The binder, an antibody Fv, covers a surface of the hydrogenase maturation nickel metallochaperone HypA made up of a largely hydrophobic stretch near the N terminus, a loop rich in glycine and proline, and neighbouring strands bearing both nonpolar and charged side chains.

Target sequence: MDRDEPDMNTALMVDGNAVAGQLEQIFGRDMTMTIARCAGCARDAQLGALMAFIRGPGVVLRCPACQNAIARIVETPSAIYLEARGAAYLRMAPQG

Starting design: VH: EVTLKESGPALVKPTQTLTLTCTFSGFSFNNVLMGIGWIRQPPGKALEWLANIYVTLPNVYNPSLKNRLTISKDTSKNQVVLTMTNMDPVDTATYYCARSGLSGQTVWGQGTMVTVSS VL: DIQMTQSPSSLSASVGDRVTITCLASEDIEGDLAWYQQKPGKAPKLLIYADRYLESGVPSRFSGSGSGTDYTLTISSLQPEDFATYYCQQYNSLPYTFGGGTKVEIK

A model of the two together, with the target as the first chain:
Amino acid sequence: MDRDEPDMNTALMVDGNAVAGQLEQIFGRDMTMTIARCAGCARDAQLGALMAFIRGPGVVLRCPACQNAIARIVETPSAIYLEARGAAYLRMAPQG
Amino acid sequence: EVTLKESGPALVKPTQTLTLTCTFSGFSFNNVLMGIGWIRQPPGKALEWLANIYVTLPNVYNPSLKNRLTISKDTSKNQVVLTMTNMDPVDTATYYCARSGLSGQTVWGQGTMVTVSS
Amino acid sequence: DIQMTQSPSSLSASVGDRVTITCLASEDIEGDLAWYQQKPGKAPKLLIYADRYLESGVPSRFSGSGSGTDYTLTISSLQPEDFATYYCQQYNSLPYTFGGGTKVEIK
């Protein structure tokens, strides 16, 4: 039982809701309930439920089951980049 | 314009405690994804990360120095403070504070040289 | 801790040359790599982050590439203002670690 000093690599984790604004800028809609299929383990998770690691420039979203990097969001002064090579697909409701 | 500026003593004697202050301007330290940290560079040597502080996330420290370092903030003064105990001549270095965060940018202060000698 | 091995430690080149600097990580860092430029007496300046994205104001002659453990900074046509020491830094896991630096000298 080690409650005195959490592992600092896990201590800097938030959920994917922390990047909801950046995702909305990219897609034009709230994406936190959108399903991503992990390319590493084939499990589904909502983007808002992914593990978001804050380690340097950009944010990496990881599968909660296998920790595979599903997406990386990199914000620059001129653009927001979404790297999504770790997502087999995103599933979202059609817009009217 | 975003700036960070380090301040503190230029000379510290062995065993003393070093206290460095990073005063920042041009932004508020209020984004959960934003960090401010300290990095040092001994003369002619590589950079070494020391510690980071966040708005609400836990402080993190370089494990090689963890028992000697404390990082804290005073958001009303736009300041981050690093305390390093039991200074030794090998700790002679330029100390930088730097911001990292949401924008994918790292902004560095100019650095302050700290010499540890008798 | 992830060790970053940077090579070469120094190099000399002429204006207009293509310059390549490498960093090897002791384990996979998944592209969580930054490149910094540092001129004498100055703080490091971020050039590239997430292995290949240019920081604002950085000339397009700088580029980054790599994957896994092997990463490269390239200056496509060296300019007089590029005389500096270059460092890589991984941020895949804490503690953050830096390469030992590459000093680029203009012939």
């Amino acid at each position: 039982m080690d409650r005195d000093e959490p592992d600092m690599n896990t201590a800097l984790m938030v959920d994917g809701n922390a990047v909801a604004g950046q995702l909305e800028q990219i897609f034009g809609r709230d994406m936190t309930m959108t399903i991503a299929r992990c390319a590493g383990c084939a499990r589904d998770a909502q983007l808002g439920a992914l593990m978001a690691f804050i380690r340097g420039p950009g944010v990496v979203l990881r599968c909660p089951a296998c920790q595979n990097a599903i997406a990386r969001i990199v914000e620059t002064p001129s653009a927001i980049y979404l790297e999504a090579r770790g997502a087999a697909y995103l599933r979202m409701a059609p817009q009217g | 314009e975003v700036t960070l500026k380090e301040s503190g003593p230029a000379l510290v004697k062995p065993t003393q405690t070093l206290t460095l202050t990073c005063t920042f301007s041009g932004f508020s330290f209020n984004n959960v994804l934003m960090g401010i940290g300290w990095i040092r560079q001994p003369p002619g040597k590589a950079l070494e990360w020391l510690a980071n502080i966040y708005v609400t996330l836990p402080n993190v420290y370089n494990p090689s120095l963890k028992n000697r370092l404390t990082i804290s903030k005073d958001t009303s003064k736009n300041q981050v403070v690093l305390t390093m105990t039991n200074m030794d001549p090998v700790d002679t270095a330029t100390y930088y504070c730097a911001r990292s965060g949401l924008s994918g940018q790292t902004v560095w202060g100019q650095g302050t040289m700290v010499t540890v000698s008798s | 801790d992830i060790q970053m091995t940077q090579s070469p430690s120094s190099l000399s080149a002429s204006v207009g040359d293509r310059v390549t600097i490498t960093c090897l990580a002791s384990e996979d860092i998944e592209g969580d790599l930054a490149w910094y430029q540092q001129k004498p007496g100055k703080a490091p300046k971020l050039l590239i982050y997430a292995d290949r994205y240019l920081e604002s104001g950085v000339p397009s002659r700088f580029s980054g590439s790599g994957s896994g453990t092997d990463y490269t900074l390239t200056i496509s046509s060296l300019q007089p203002e590029d005389f500096a020491t270059y460092y890589c830094q991984q941020y895949n896991s804490l503690p953050y670690t830096f390469g030992g630096g590459t000093k680029v000298e203009i012939k």

All structures and binding effects described here are predictions from a model, not experimental findings. Numbering runs sequentially along each chain, with no antibody numbering scheme. Binder residues are marked VH or VL, and unmarked residues belong to HypA. Each variant is compared with the reference, the best design so far.

## Variant 1

G to F at VH position 35, with Y to Q at VL position 91, ranks higher than the starting design. VH F35 reaches I54, R55 and G56, where glycine makes no lasting contact, while VL Q91 only grazes the loop that tyrosine packs against. The added ring may outweigh that loss. Both mutations enter the reference.

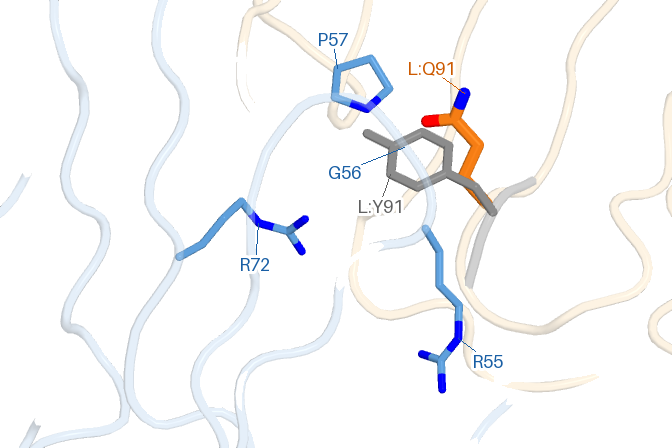
Y to Q at VL position 91 beside R55, G56, P57 and R72, with the old side chain gray, the new one orange and target residues blue. In every panel, a dashed line is a polar contact in that particular model; the description keeps to bonds found in a majority of the models.

## Variant 2

Combining Q to F at VH position 105 with L to V at VL position 94 is predicted to be very harmful. In the reference, VH Q105 touches P77, and VL L94 meets M8 and N9. The variant cannot be placed reliably, so contacts offer no explanation.

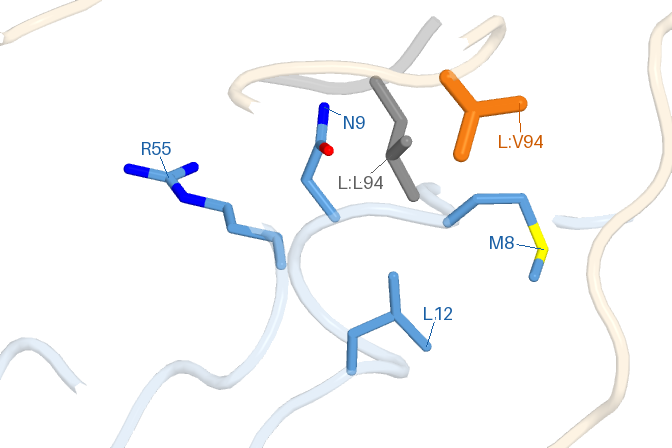
L to V at VL position 94, near M8, N9 and L12.

## Variant 3

With V to I at VH position 60 and G to L at VH position 101, the design ranks lower. VH I60 keeps L12 but loses M8, and VH L101 only brushes P57, so the added bulk seems to buy no useful packing.

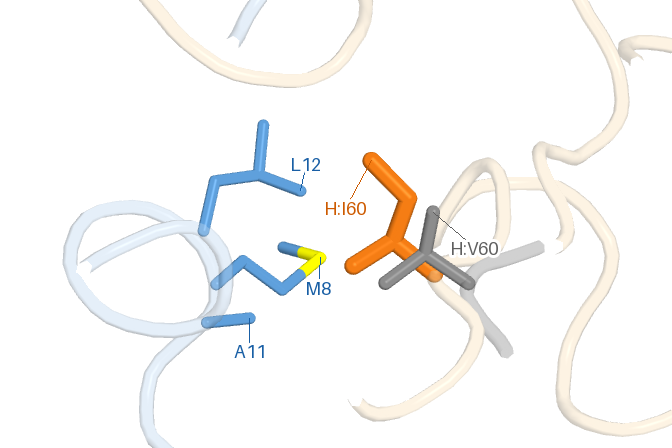
V to I at VH position 60, near M8, A11 and L12.

## Variant 4

G to K at VH position 101 and L to F at VH position 102 are together predicted to be harmful. In the reference, VH L102 lies against Q22, G58, V59, I73 and E75. Larger residues may crowd this area, but the new pose is too uncertain to tell.

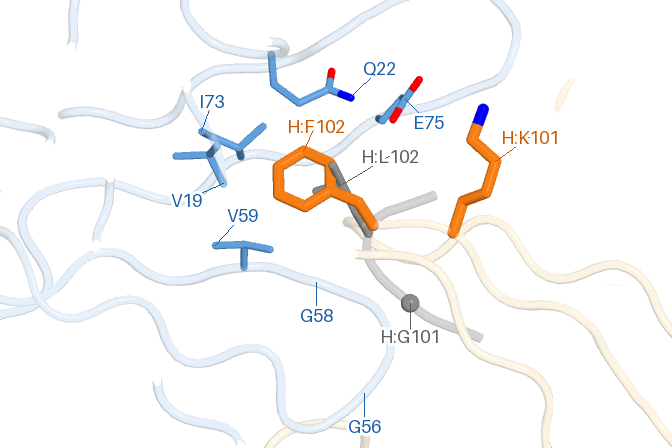
G to K at VH position 101 and L to F at VH position 102, near Q22, G58, V59 and I73.

## Variant 5

Q to K at VH position 105, with Q back to Y at VL position 91, ranks much higher. VL Y91 packs against G56 and P57 and hydrogen-bonds to the P57 backbone, while VH K105 gives up P77 and finds no stable partner. The contacts point to the tyrosine, though neither mutation is tested alone. This becomes the reference, retaining VH F35.

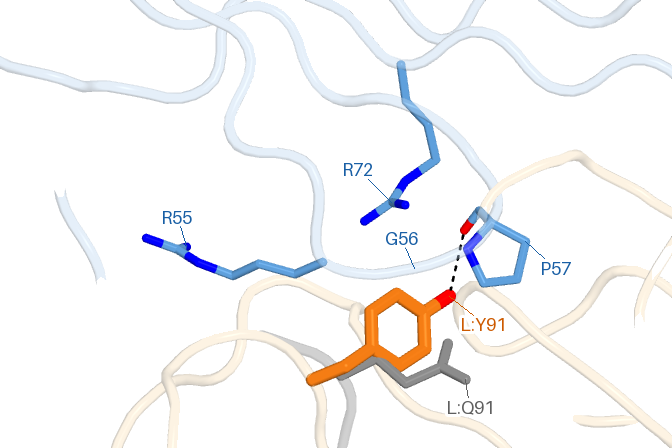
Q to Y at VL position 91, beside R55, G56 and P57.

## Variant 6

Pairing L to V at VH position 33 with Y to L at VL position 53 ranks far lower. VH V33 trades V59 for A18. VL L53 still touches V74 and Y81 but has no hydroxyl to bond with the E83 carboxylate, a plausible cost.

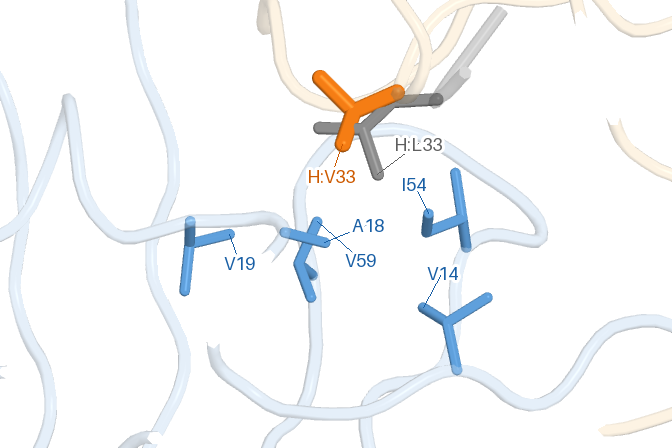
L to V at VH position 33, near A18, I54 and V59.

## Variant 7

F to W at VH position 35, plus Y to F at VL position 96, is predicted to be harmful. VH W35 adds contact with I54, but VL F96, though still against R55, loses the hydrogen bond to its backbone. Extra packing may not replace that bond.

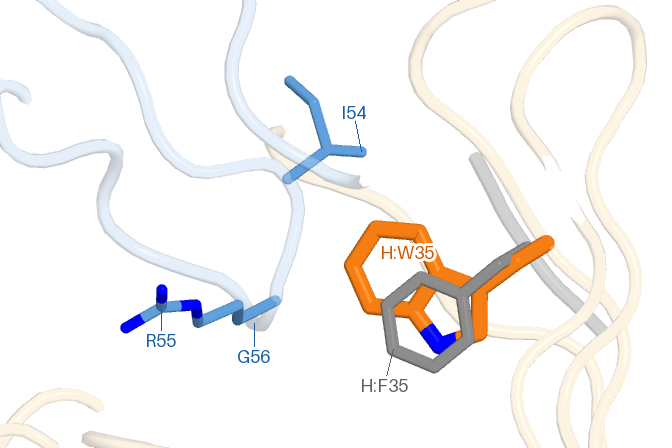
F to W at VH position 35, beside I54, R55 and G56.

## Variant 8

The design with Y to F at VL position 53 and Y to W at VL position 96 ranks lower. VL F53 lets go of V74, Y81 and E83. VL W96 keeps the bond to the R55 backbone but loses the packing there. Either loss could matter.

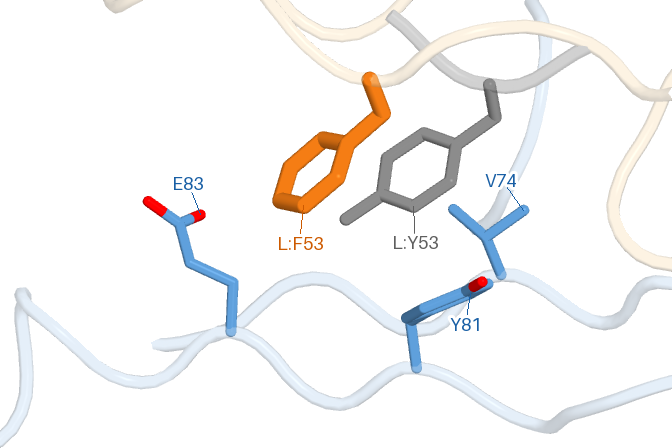
Y to F at VL position 53, with V74, Y81 and E83.

## Variant 9

Together, F to Y at VH position 35 and Y to F at VL position 53 are predicted to be strongly harmful. VH Y35 gains hydrogen bonds to the R55 and G56 backbone, while VL F53 loses V74 and E83. VL Y91 also loses its bond to P57, so new bonds need not mean a net gain.

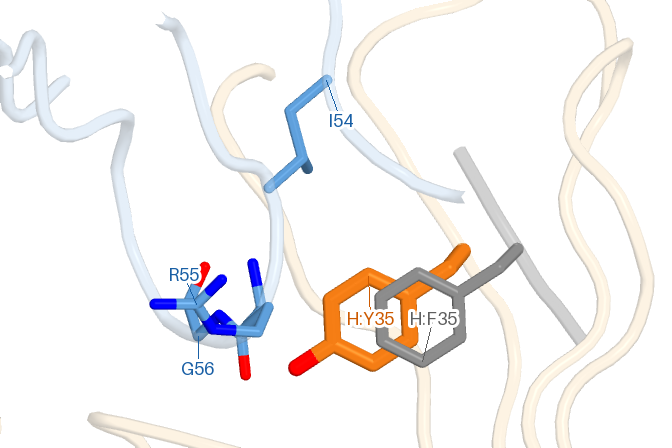
F to Y at VH position 35, beside I54, R55 and G56.

## Variant 10

V to T at VH position 60, alongside Y to F at VL position 53, ranks much lower. The more polar VH T60 loses hydrophobic M8. VL F53 still touches Y81 and E83, but loses V74 and cannot supply the hydrogen bond.

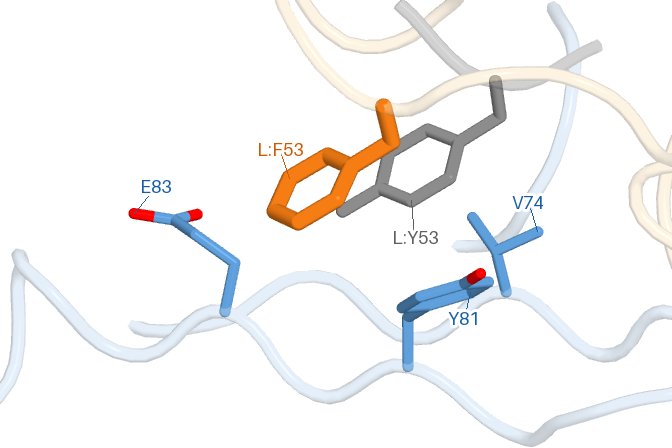
Y to F at VL position 53, near V74, Y81 and E83.

## Variant 11

Changing G to F at VH position 101 and Y to D at VL position 96 is predicted to be very harmful. This puts bulk near G56 and P57 and removes a ring from R55, but no dependable pose emerges to show the consequences.

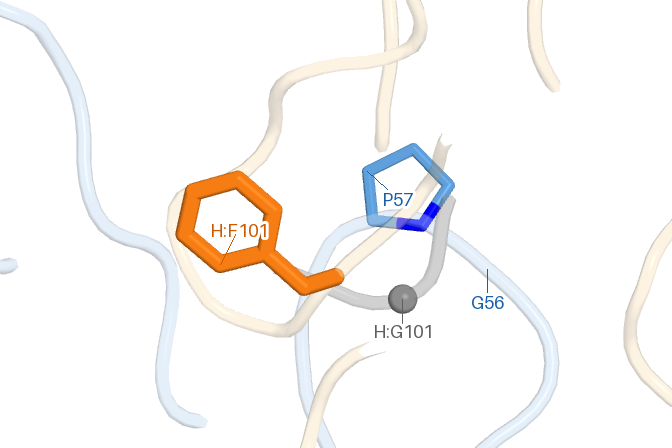
G to F at VH position 101, near G56 and P57.

## Variant 12

With G to N at VH position 101 and E to D at VL position 30, the design ranks far lower. VH N101, like glycine, hardly meets the loop. VL D30 keeps the R62 salt bridge, but the backbone hydrogen bond to R72 passes to VL G31, and VL D32 loses its R72 salt bridge. Disturbed charge pairing may contribute.

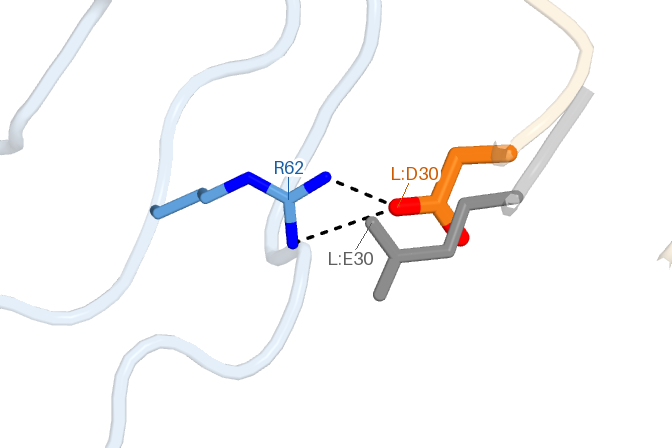
E to D at VL position 30, beside R62.

## Variant 13

S to G at VH position 103, with L to I at VL position 94, is predicted to be strongly harmful. VH G103 gives up serine's packing on V74 and E75 and may loosen its own loop. VL I94 keeps M8 and N9 and adds L12, while VL Y91 loses its bond to P57.

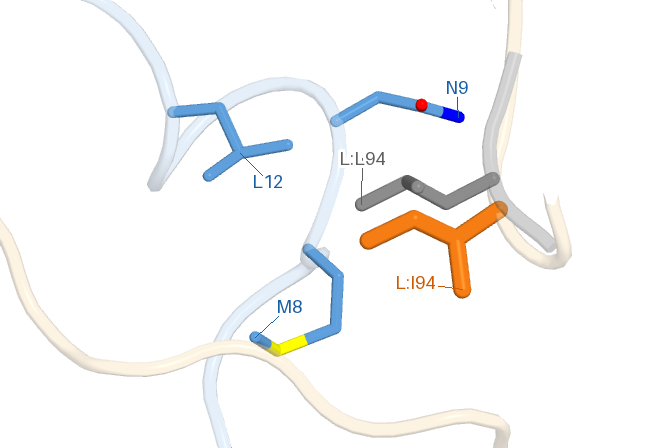
L to I at VL position 94, near M8, N9 and L12.

## Variant 14

The combination of Y to V at VL position 53 and P to I at VL position 95 ranks much lower. Neither new residue holds a lasting contact. Losing V74, Y81 and E83 at one site and M8 at the other probably weakens two separate patches.

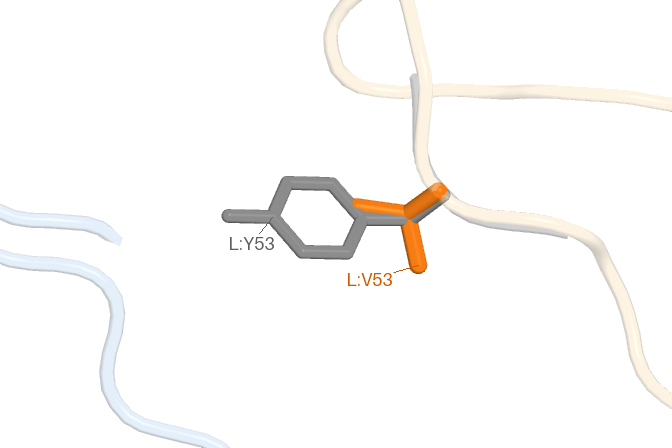
Y to V at VL position 53, with the old binder laid onto the new pose and no target residue near enough to draw.

## Variant 15

Y to K at VH position 54 and L to I at VH position 57 are jointly predicted to be very harmful. VH K54 only skims L12 and I54, losing tyrosine's bond to the I54 backbone, and VH I57 drops I54. A charged side chain probably suits this nonpolar patch poorly.

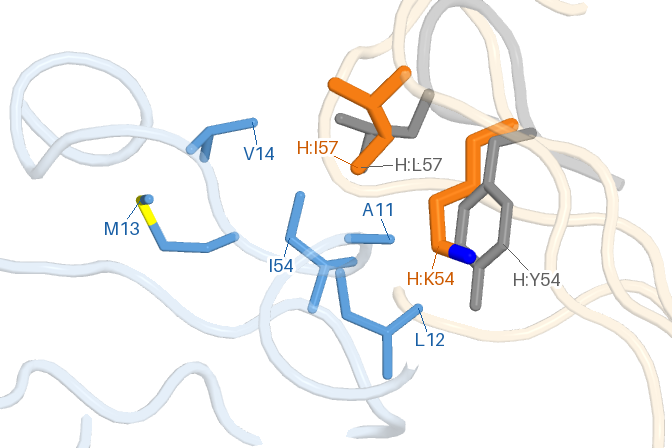
Y to K at VH position 54 and L to I at VH position 57, near L12, V14 and I54.

## Variant 16

Mutating Y to F at both VH position 54 and VL position 53 ranks lower. Both rings keep most of their packing, but the hydrogen bonds to the I54 backbone and E83 disappear, suggesting that at least one hydroxyl matters.

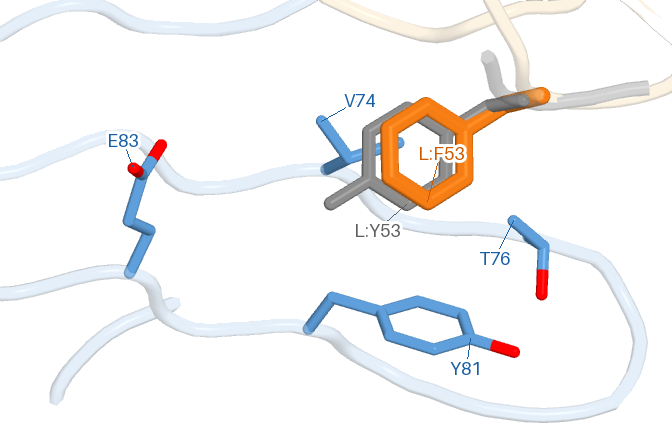
Y to F at VL position 53, near V74, T76, Y81 and E83.

## Variant 17

Y to A at VH position 61, with A to I at VL position 50, ranks far lower. VH A61 loses a faint touch on M8, while VL I50 keeps R72 and adds V74. These changes explain little, though packing lost elsewhere on M8, I54 and E75 suggests a shifted fit.

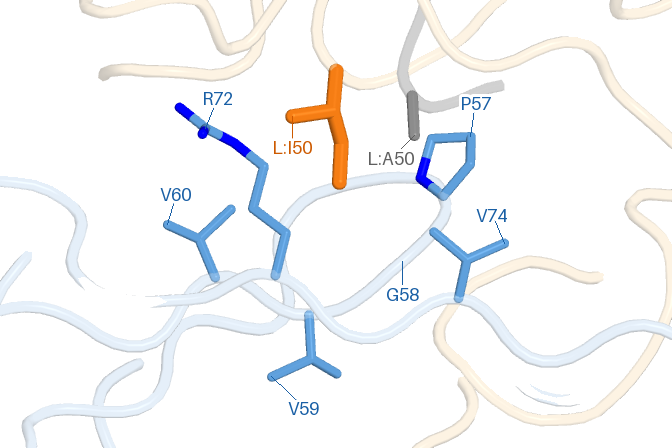
A to I at VL position 50, near P57, R72 and V74.

## What HypA wants from a binder

The best design is variant 5, which ranks far higher than the start. Its net mutations are G to F at VH position 35 and Q to K at VH position 105, and only the phenylalanine steadily touches HypA.

Final design: VH: EVTLKESGPALVKPTQTLTLTCTFSGFSFNNVLMFIGWIRQPPGKALEWLANIYVTLPNVYNPSLKNRLTISKDTSKNQVVLTMTNMDPVDTATYYCARSGLSGKTVWGQGTMVTVSS VL: DIQMTQSPSSLSASVGDRVTITCLASEDIEGDLAWYQQKPGKAPKLLIYADRYLESGVPSRFSGSGSGTDYTLTISSLQPEDFATYYCQQYNSLPYTFGGGTKVEIK

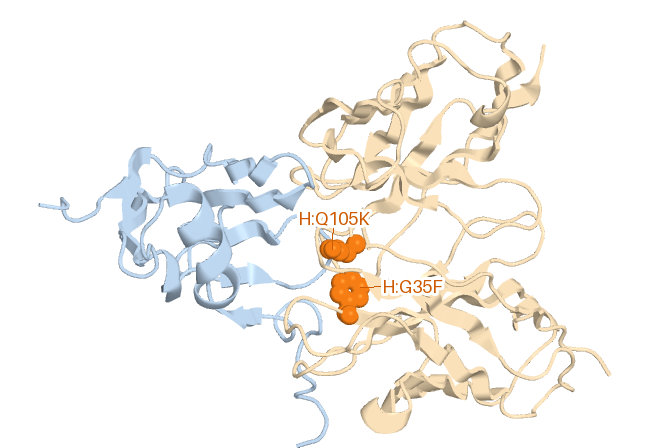
The final complex, with HypA pale blue, the binder pale orange and side chains that differ from the start as orange spheres.

The predictions favor aromatic side chains around the target loop from I54 to P57: VH F35 for packing, and VH Y54, VL Y91 and VL Y96 for packing plus hydrogen bonds to its backbone. Over M8, L12 and V14 they favor nonpolar residues, including VH L57, VH V60, VL L94 and VL P95. On the strands, they favor acidic VL E30 and VL D32 facing R62 and R72, small VH S103 against V74 and E75, and VL Y53 bonding to E83.

They argue against removing these tyrosine hydroxyls, putting polar residues on the hydrophobic patch, or enlarging VH G101. Every variant replacing VL Y53 or VH G101 ranks lower, although the mutations always come in pairs, so each single-position preference remains an inference.